Interviewer: The target is a DUF1474 family protein from Staphylococcus, with this sequence: MNVRIIDLFYEIEIIKNKFENLAQTHAWFGENIFKYEDMPKTKEQLLLYAHGYKEARIHNEQTLDLMYYYLSDFDKIIRKFHEIEKALSDESLATESDNA

The starting design is a 91-residue minibinder: GEEAMLRRLERLAYSYGSPVNVALDALLLVARTGKRYSEDLARFFMRQIREYSELVSPEILDLMRRAAEAAVRRDRDALLEYLRRLQEAMA

In silico complex, binder last:
Amino acid sequence: MNVRIIDLFYEIEIIKNKFENLAQTHAWFGENIFKYEDMPKTKEQLLLYAHGYKEARIHNEQTLDLMYYYLSDFDKIIRKFHEIEKALSDESLATESDNA
Amino acid sequence: GEEAMLRRLERLAYSYGSPVNVALDALLLVARTGKRYSEDLARFFMRQIREYSELVSPEILDLMRRAAEAAVRRDRDALLEYLRRLQEAMA
Repeated sequence: MNVRIIDLFYEIEIIKNKFENLAQTHAWFGENIFKYEDMPKTKEQLLLYAHGYKEARIHNEQTLDLMYYYLSDFDKIIRKFHEIEKALSDESLATESDNA
Repeated sequence: GEEAMLRRLERLAYSYGSPVNVALDALLLVARTGKRYSEDLARFFMRQIREYSELVSPEILDLMRRAAEAAVRRDRDALLEYLRRLQEAMA
């Protein structure tokens, strides 16, 4: 029982770190794309923004794909905790009954 | 096996910093699901690693580039081989 719980805490730590890494990469992307405080204002600025549109779209799609990937792994971790919670509950009931 | 190798790589990758970890997880997603992986995406990740990471050996960087190229051309066998070598190099 303790080994299963320790393993799950390690899995949580890993998935948290993966979300932190994704957030960091997203922050760097945002700094590179959204350099204008309000909006691009000159013709040159507008052309630079339009030129970066494909890269921005690709990055946005990839970030979303990875978010769903990590959420799927997180859901698996949550399901494992529910299994442990149920097992502990069954043990408690069995201890109280003594006779079953 | 293939799943055990992918899982070990996931665990090793998170300690290599944001650009390496995210780039590797994107390649792992390709290996697991077969989703498209564009040349534009490969160039973006390689640029991010070069700009923001100082922890990557030339060997690891070269293997990541080769894995990305395999993903772009949809060569899953090559992708898995380069991921296996990455797992060994990063261990």

How does it sit on the target?

Designer: Its first three helices lie against a helical surface. In the second, binder Val22 rests on target Asn21, Leu22 and Thr25, while binder Asp25 reaches target Lys18 and Tyr70. The first helix covers target Ile14, and the third meets target Trp28, His59 and Gln62. All structures and outcomes here are computed predictions, plausible but untested by experiment.

Interviewer: What happens with binder Asp25 to Thr?

Designer: That mutation is predicted to be strongly deleterious. Aspartate forms a salt bridge with target Lys18 and a hydrogen bond with target Tyr70. Threonine is uncharged and branches close to the backbone, so it probably cannot serve both partners. The variant has no reliable placement on the target.

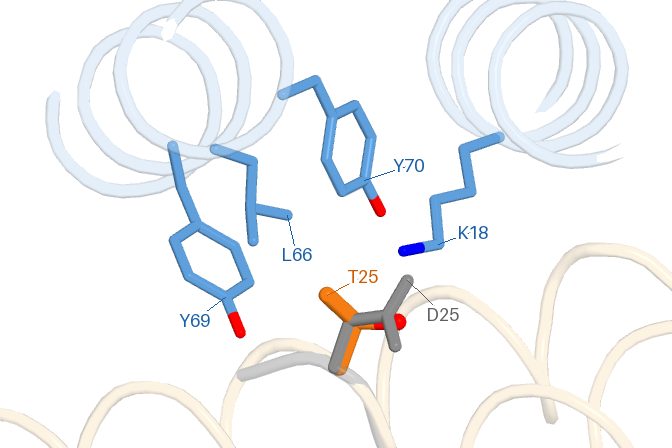
Binder Asp25 to Thr, with the old side chain in gray, the new in orange, and target Lys18, Leu66, Tyr69 and Tyr70 in blue. Each close-up shows one of several predicted models, with close polar atoms joined by dashes; the discussion ignores those that don't recur across predictions.

Interviewer: And Leu29 to Gln, a turn further along that helix?

Designer: It is predicted to be deleterious. Leucine lies against target Asp65 and Tyr69, and with glutamine the binder's position becomes uncertain. A polar amide may be a poorer cover for the tyrosine ring.

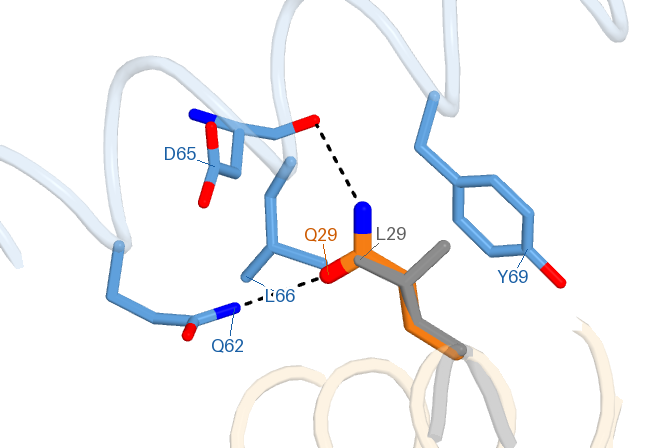
Binder Leu29 to Gln, near target Gln62, Asp65, Leu66 and Tyr69.

Interviewer: What about binder Asp25 to Ile?

Designer: The prediction is deleterious, though less severely than for threonine. No dependable arrangement of the complex emerges. Isoleucine can offer neither a charge to target Lys18 nor a hydrogen bond to target Tyr70, which suggests that hydrophobic bulk is no substitute for the carboxylate.

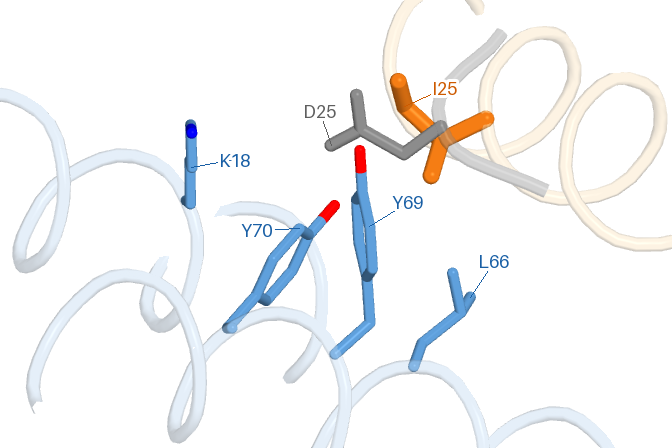
Binder Asp25 to Ile, beside target Lys18, Leu66, Tyr69 and Tyr70.

Interviewer: How do Phe45 to Arg and Arg47 to Glu fare together in the binder's third helix?

Designer: The pair is predicted to be neutral, so the starting design remains the current lead. Phe45 leans on target Gln62, and arginine hydrogen bonds to it instead. Position 47 makes no lasting target contact in either form. Elsewhere, binder Glu10 loses a backbone hydrogen bond to target Lys18. Gains and losses may cancel, but the two mutations cannot be judged separately.

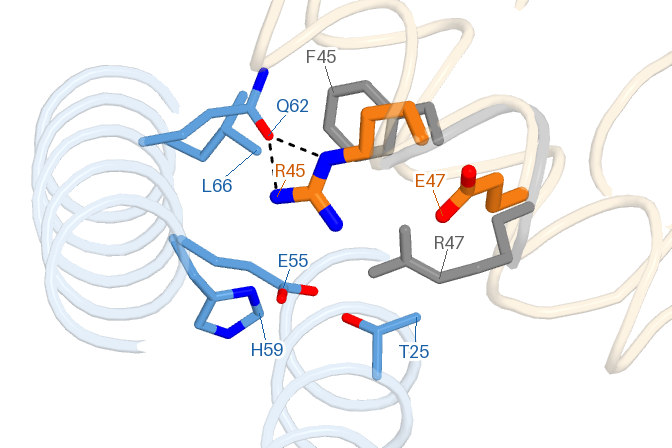
Binder Phe45 to Arg and Arg47 to Glu, with target Glu55, His59 and Gln62.

Interviewer: What does binder Val22 to Tyr do?

Designer: It is predicted to be deleterious. Valine fits against target Asn21, Leu22 and Thr25 in the middle of the interface, whereas the tyrosine variant finds no convincing way to sit. The likely reason is too little room for a large ring.

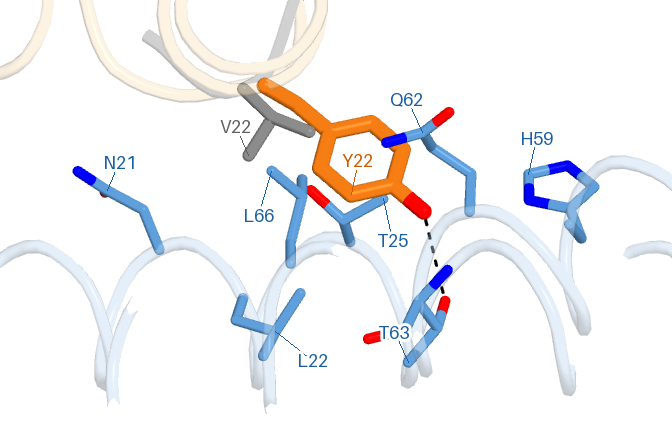
Binder Val22 to Tyr, among target Asn21, Leu22, Thr25 and Leu66.

Interviewer: And Lys35 to Leu, in the loop after the binder's second helix?

Designer: This too is predicted to be deleterious. Lysine lies along target Asp65 and forms a salt bridge with it. Leucine cannot pair with that acid, which may be why the binder's placement becomes unclear.

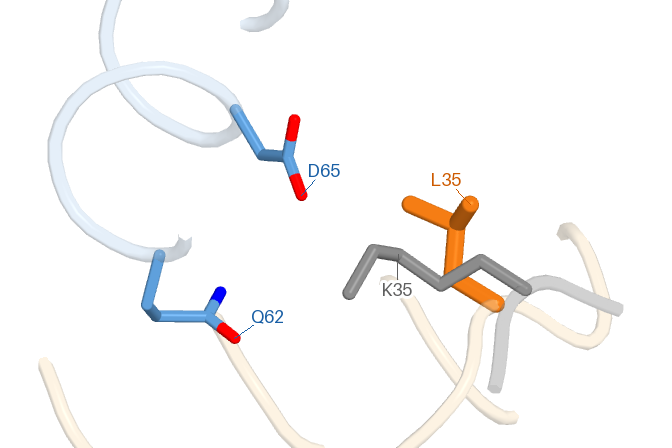
Binder Lys35 to Leu, near target Gln62 and Asp65.

Interviewer: What about binder Tyr14 to Val with Arg32 to Leu?

Designer: Together they are predicted to be beneficial, and this variant becomes the current lead. In the first helix, Tyr14 touches target Ile14 and Asn17, while valine touches target Asn17 and Lys18. In the second, Leu32 keeps arginine's packing against target Tyr69 without its hydrogen bond.

Binder Arg7 also gains a salt bridge to target Asp73, and binder Glu10 and Ala26 settle against target Tyr69 and Gln62, respectively. Smaller side chains may let the helices seat more closely, though neither mutation can take the credit alone.

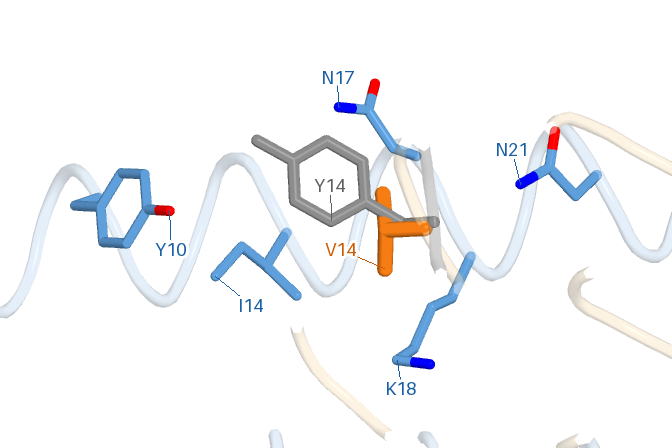
Binder Tyr14 to Val, with target Ile14, Asn17, Lys18 and Asn21.

Interviewer: From that lead, what follows from Val14 to Glu with Asp25 to Asn?

Designer: The combination is predicted to be deleterious. Glu14 hydrogen bonds to target Asn17, where valine only packs, and touches target Ile14 and Lys18. Asn25 stays against target Tyr70 but loses the hydrogen bond to it and the salt bridge to target Lys18. Binder Glu10 picks up a bridge to that lysine while losing its hydrogen bonds, and the bridge from binder Arg7 disappears. This fits a preference for aspartate at 25, although Glu14 may share the blame.

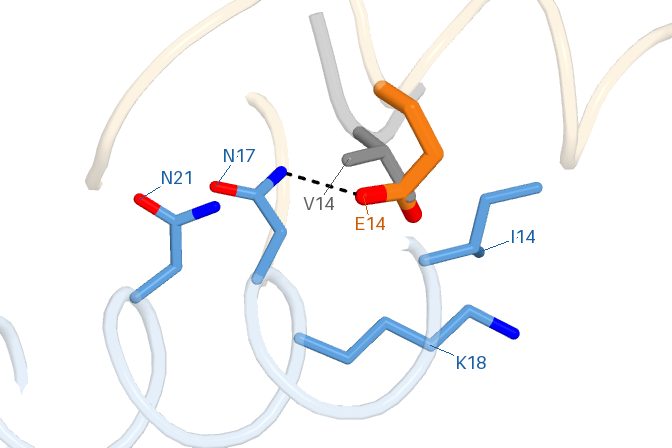
Binder Val14 to Glu, beside target Ile14, Asn17, Lys18 and Asn21.

Interviewer: How about the binder's Asn21 to Met?

Designer: That is predicted to be neutral and is not kept. The asparagine, in the second helix, touches the target's own Asn21, and methionine reaches target Lys18 as well. The lysine's salt bridge moves from binder Asp25 to binder Glu10, which loses its backbone hydrogen bond there. One acidic partner may be compensating for the other.

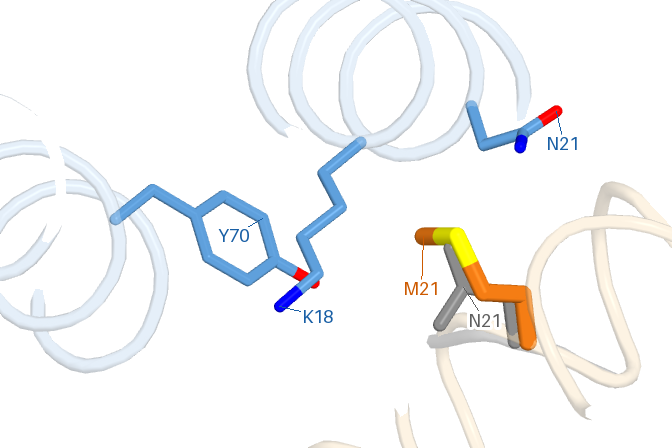
Binder Asn21 to Met, near target Lys18, Asn21 and Tyr70.

Interviewer: And binder Val22 to His together with Asp40 to Ile?

Designer: A deleterious effect is predicted. Histidine keeps valine's contacts with target Asn21 and Leu22 but loses Thr25. In the third helix, Asp40 has a salt bridge to target Lys54, whereas isoleucine lies against target Trp28 and Glu55. The whole binder shifts, and its first helix gives up some contacts. Crowding at 22 would agree with the tyrosine variant, but the lost charge pair could matter too.

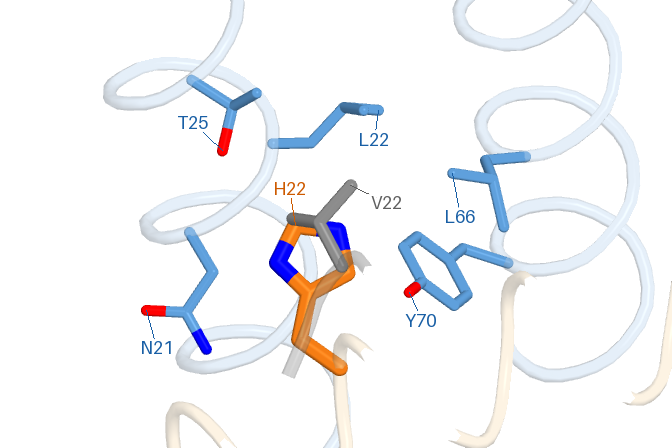
Binder Val22 to His, among target Asn21, Leu22, Thr25 and Leu66.

Interviewer: What does binder Met64 to Ile do?

Designer: It is predicted to be neutral, leaving the current lead unchanged. The position is in the fourth helix, where neither side chain makes sustained contact with the target.

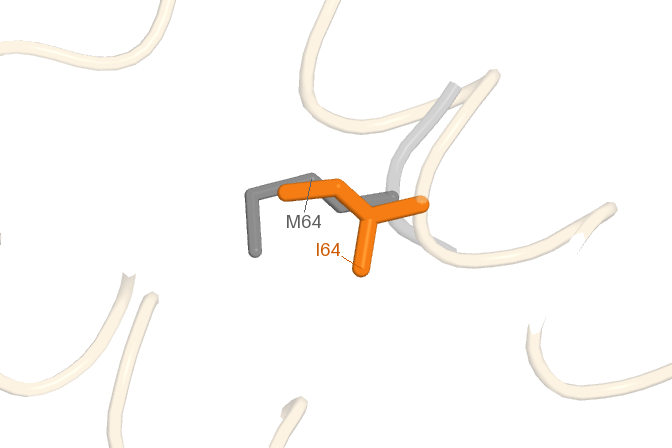
Binder Met64 to Ile, with no target residue near enough to draw.

Interviewer: What about Phe44 to Tyr in the binder's third helix?

Designer: This mutation is predicted to be beneficial and joins the current lead. Phenylalanine contacts target Thr25, Phe29 and His59. Tyrosine lies against target Glu55 and His59 and hydrogen bonds to the histidine, so a ring with a hydroxyl seems to suit this partly polar patch. Binder Tyr52 also gains a hydrogen bond to target Asn32, while binder Arg7 loses its bridge to target Asp73.

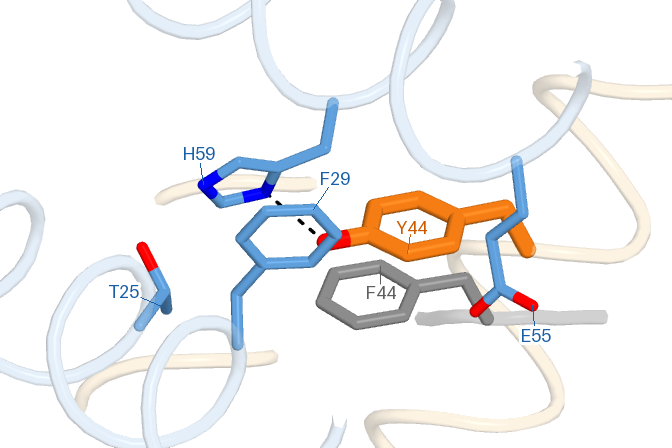
Binder Phe44 to Tyr, with target Thr25, Phe29, Glu55 and His59.

Interviewer: How do binder Val30 to Gly and Tyr52 to Phe fare?

Designer: They are predicted to be deleterious as a pair. Tyr52, in the third helix, rests on target Trp28 and hydrogen bonds to target Asn32, and phenylalanine holds neither contact. Binder Asn21 also loses a hydrogen bond to target Lys18. Position 30 has no consistent target contact either way, but glycine could destabilize the second helix, so either mutation may contribute.

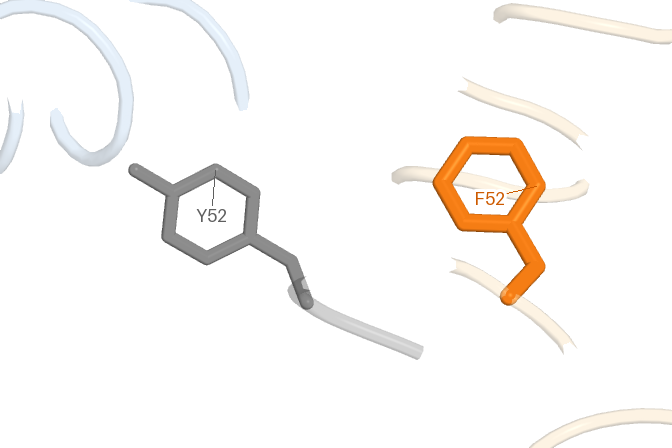
Binder Tyr52 to Phe, with the old binder overlaid on the new pose and no target residue near enough to draw.

Interviewer: And Glu10 to Met in the binder's first helix?

Designer: It is predicted to be deleterious. Glutamate sits near a like charge, target Asp73, but hydrogen bonds to target Tyr69. Methionine removes that repulsion and keeps the backbone hydrogen bond to target Lys18, yet only packs against the tyrosine. Binder Arg7 regains its salt bridge, while binder Ser18 leaves target Trp28 and binder Tyr52 loses its bond to target Asn32. Glutamate's polar contact may be worth more than the repulsion costs.

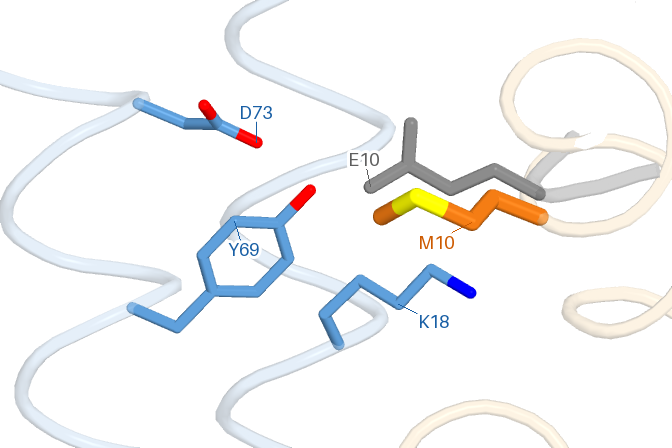
Binder Glu10 to Met, near target Lys18, Tyr69 and Asp73.

Interviewer: What about Ser18 to Gln with Asn21 to Phe, both in the binder's second helix?

Designer: That variant is predicted to be strongly deleterious. Serine hydrogen bonds to target Asn21 and touches target Gln24 and Trp28, while glutamine merely touches that asparagine. Phenylalanine packs against target Lys18 in place of a hydrogen bond. The binder shifts, and its Val14 comes away from target Asn17 and Lys18. Two larger side chains probably disturb the fit, though their shares are unknown.

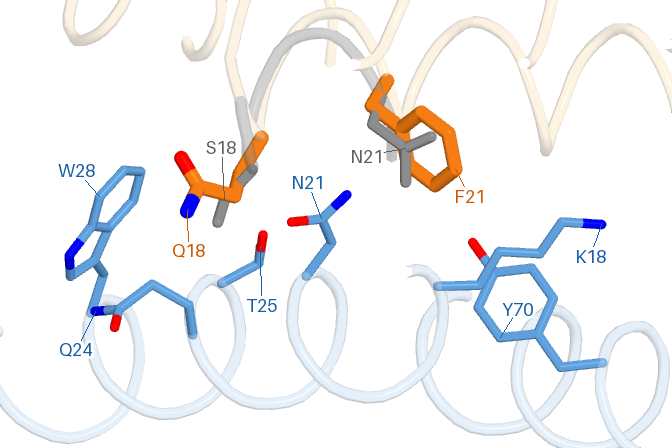
Binder Ser18 to Gln and Asn21 to Phe, with target Lys18, Asn21, Gln24 and Trp28.

Interviewer: And binder Phe45 to Asn?

Designer: It is predicted to be strongly beneficial and is carried forward. Asparagine replaces the ring's packing against target Gln62 with a hydrogen bond, and binder Val14 gains contact with target Ile14. A compact amide plausibly matches the glutamine better than a hydrophobic ring does. Arginine also bonds there, in a neutral variant with other differences, so the hydrogen bond alone may not explain the size of the gain.

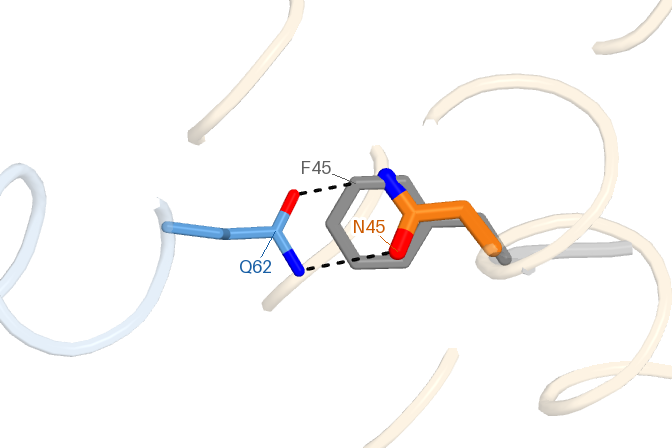
Binder Phe45 to Asn, beside target Gln62.

Interviewer: Which design comes out best overall?

Designer: The one carrying Tyr14 to Val, Arg32 to Leu, Phe44 to Tyr and Phe45 to Asn. It is predicted to be far better than the start, with a confidently modelled interface: GEEAMLRRLERLAVSYGSPVNVALDALLLVALTGKRYSEDLARYNMRQIREYSELVSPEILDLMRRAAEAAVRRDRDALLEYLRRLQEAMA

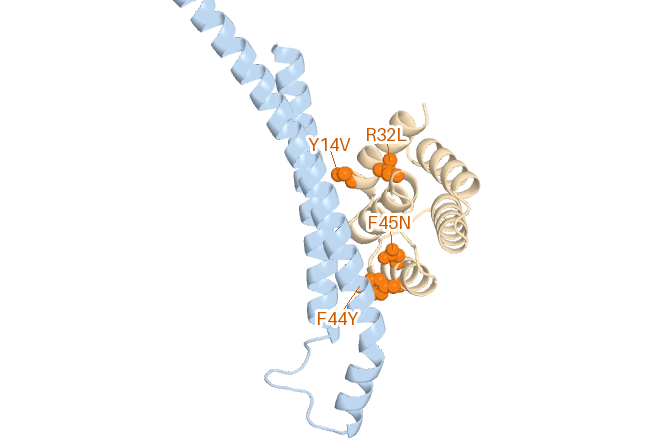
The whole final complex, with the target in pale blue, the binder in pale orange and side chains that differ from the start as orange spheres.

Interviewer: What does this target want from a binder?

Designer: The predictions favor compact packing supported by well-matched polar groups. On the binder's second helix, that means Asp25 for target Lys18 and Tyr70, a small hydrophobic Val22 against target Leu22, Thr25 and Leu66, and Leu29 over target Tyr69. On either side, they favor binder Glu10 bonding to target Tyr69 and binder Lys35 pairing with target Asp65. The third helix does best with hydrogen bonding side chains, Tyr44 for target His59 and Asn45 for target Gln62.

Support for binder Val14 and Leu32, and for keeping Ser18, Asp40 and Tyr52, comes only from paired mutations. Binder position 21 tolerates methionine, and 64 tolerates isoleucine. The predictions argue against rings at 22, enlarging 18 and 21 together, a polar amide at 29, and trading the charged side chains at 10, 25 or 35 for hydrophobic ones.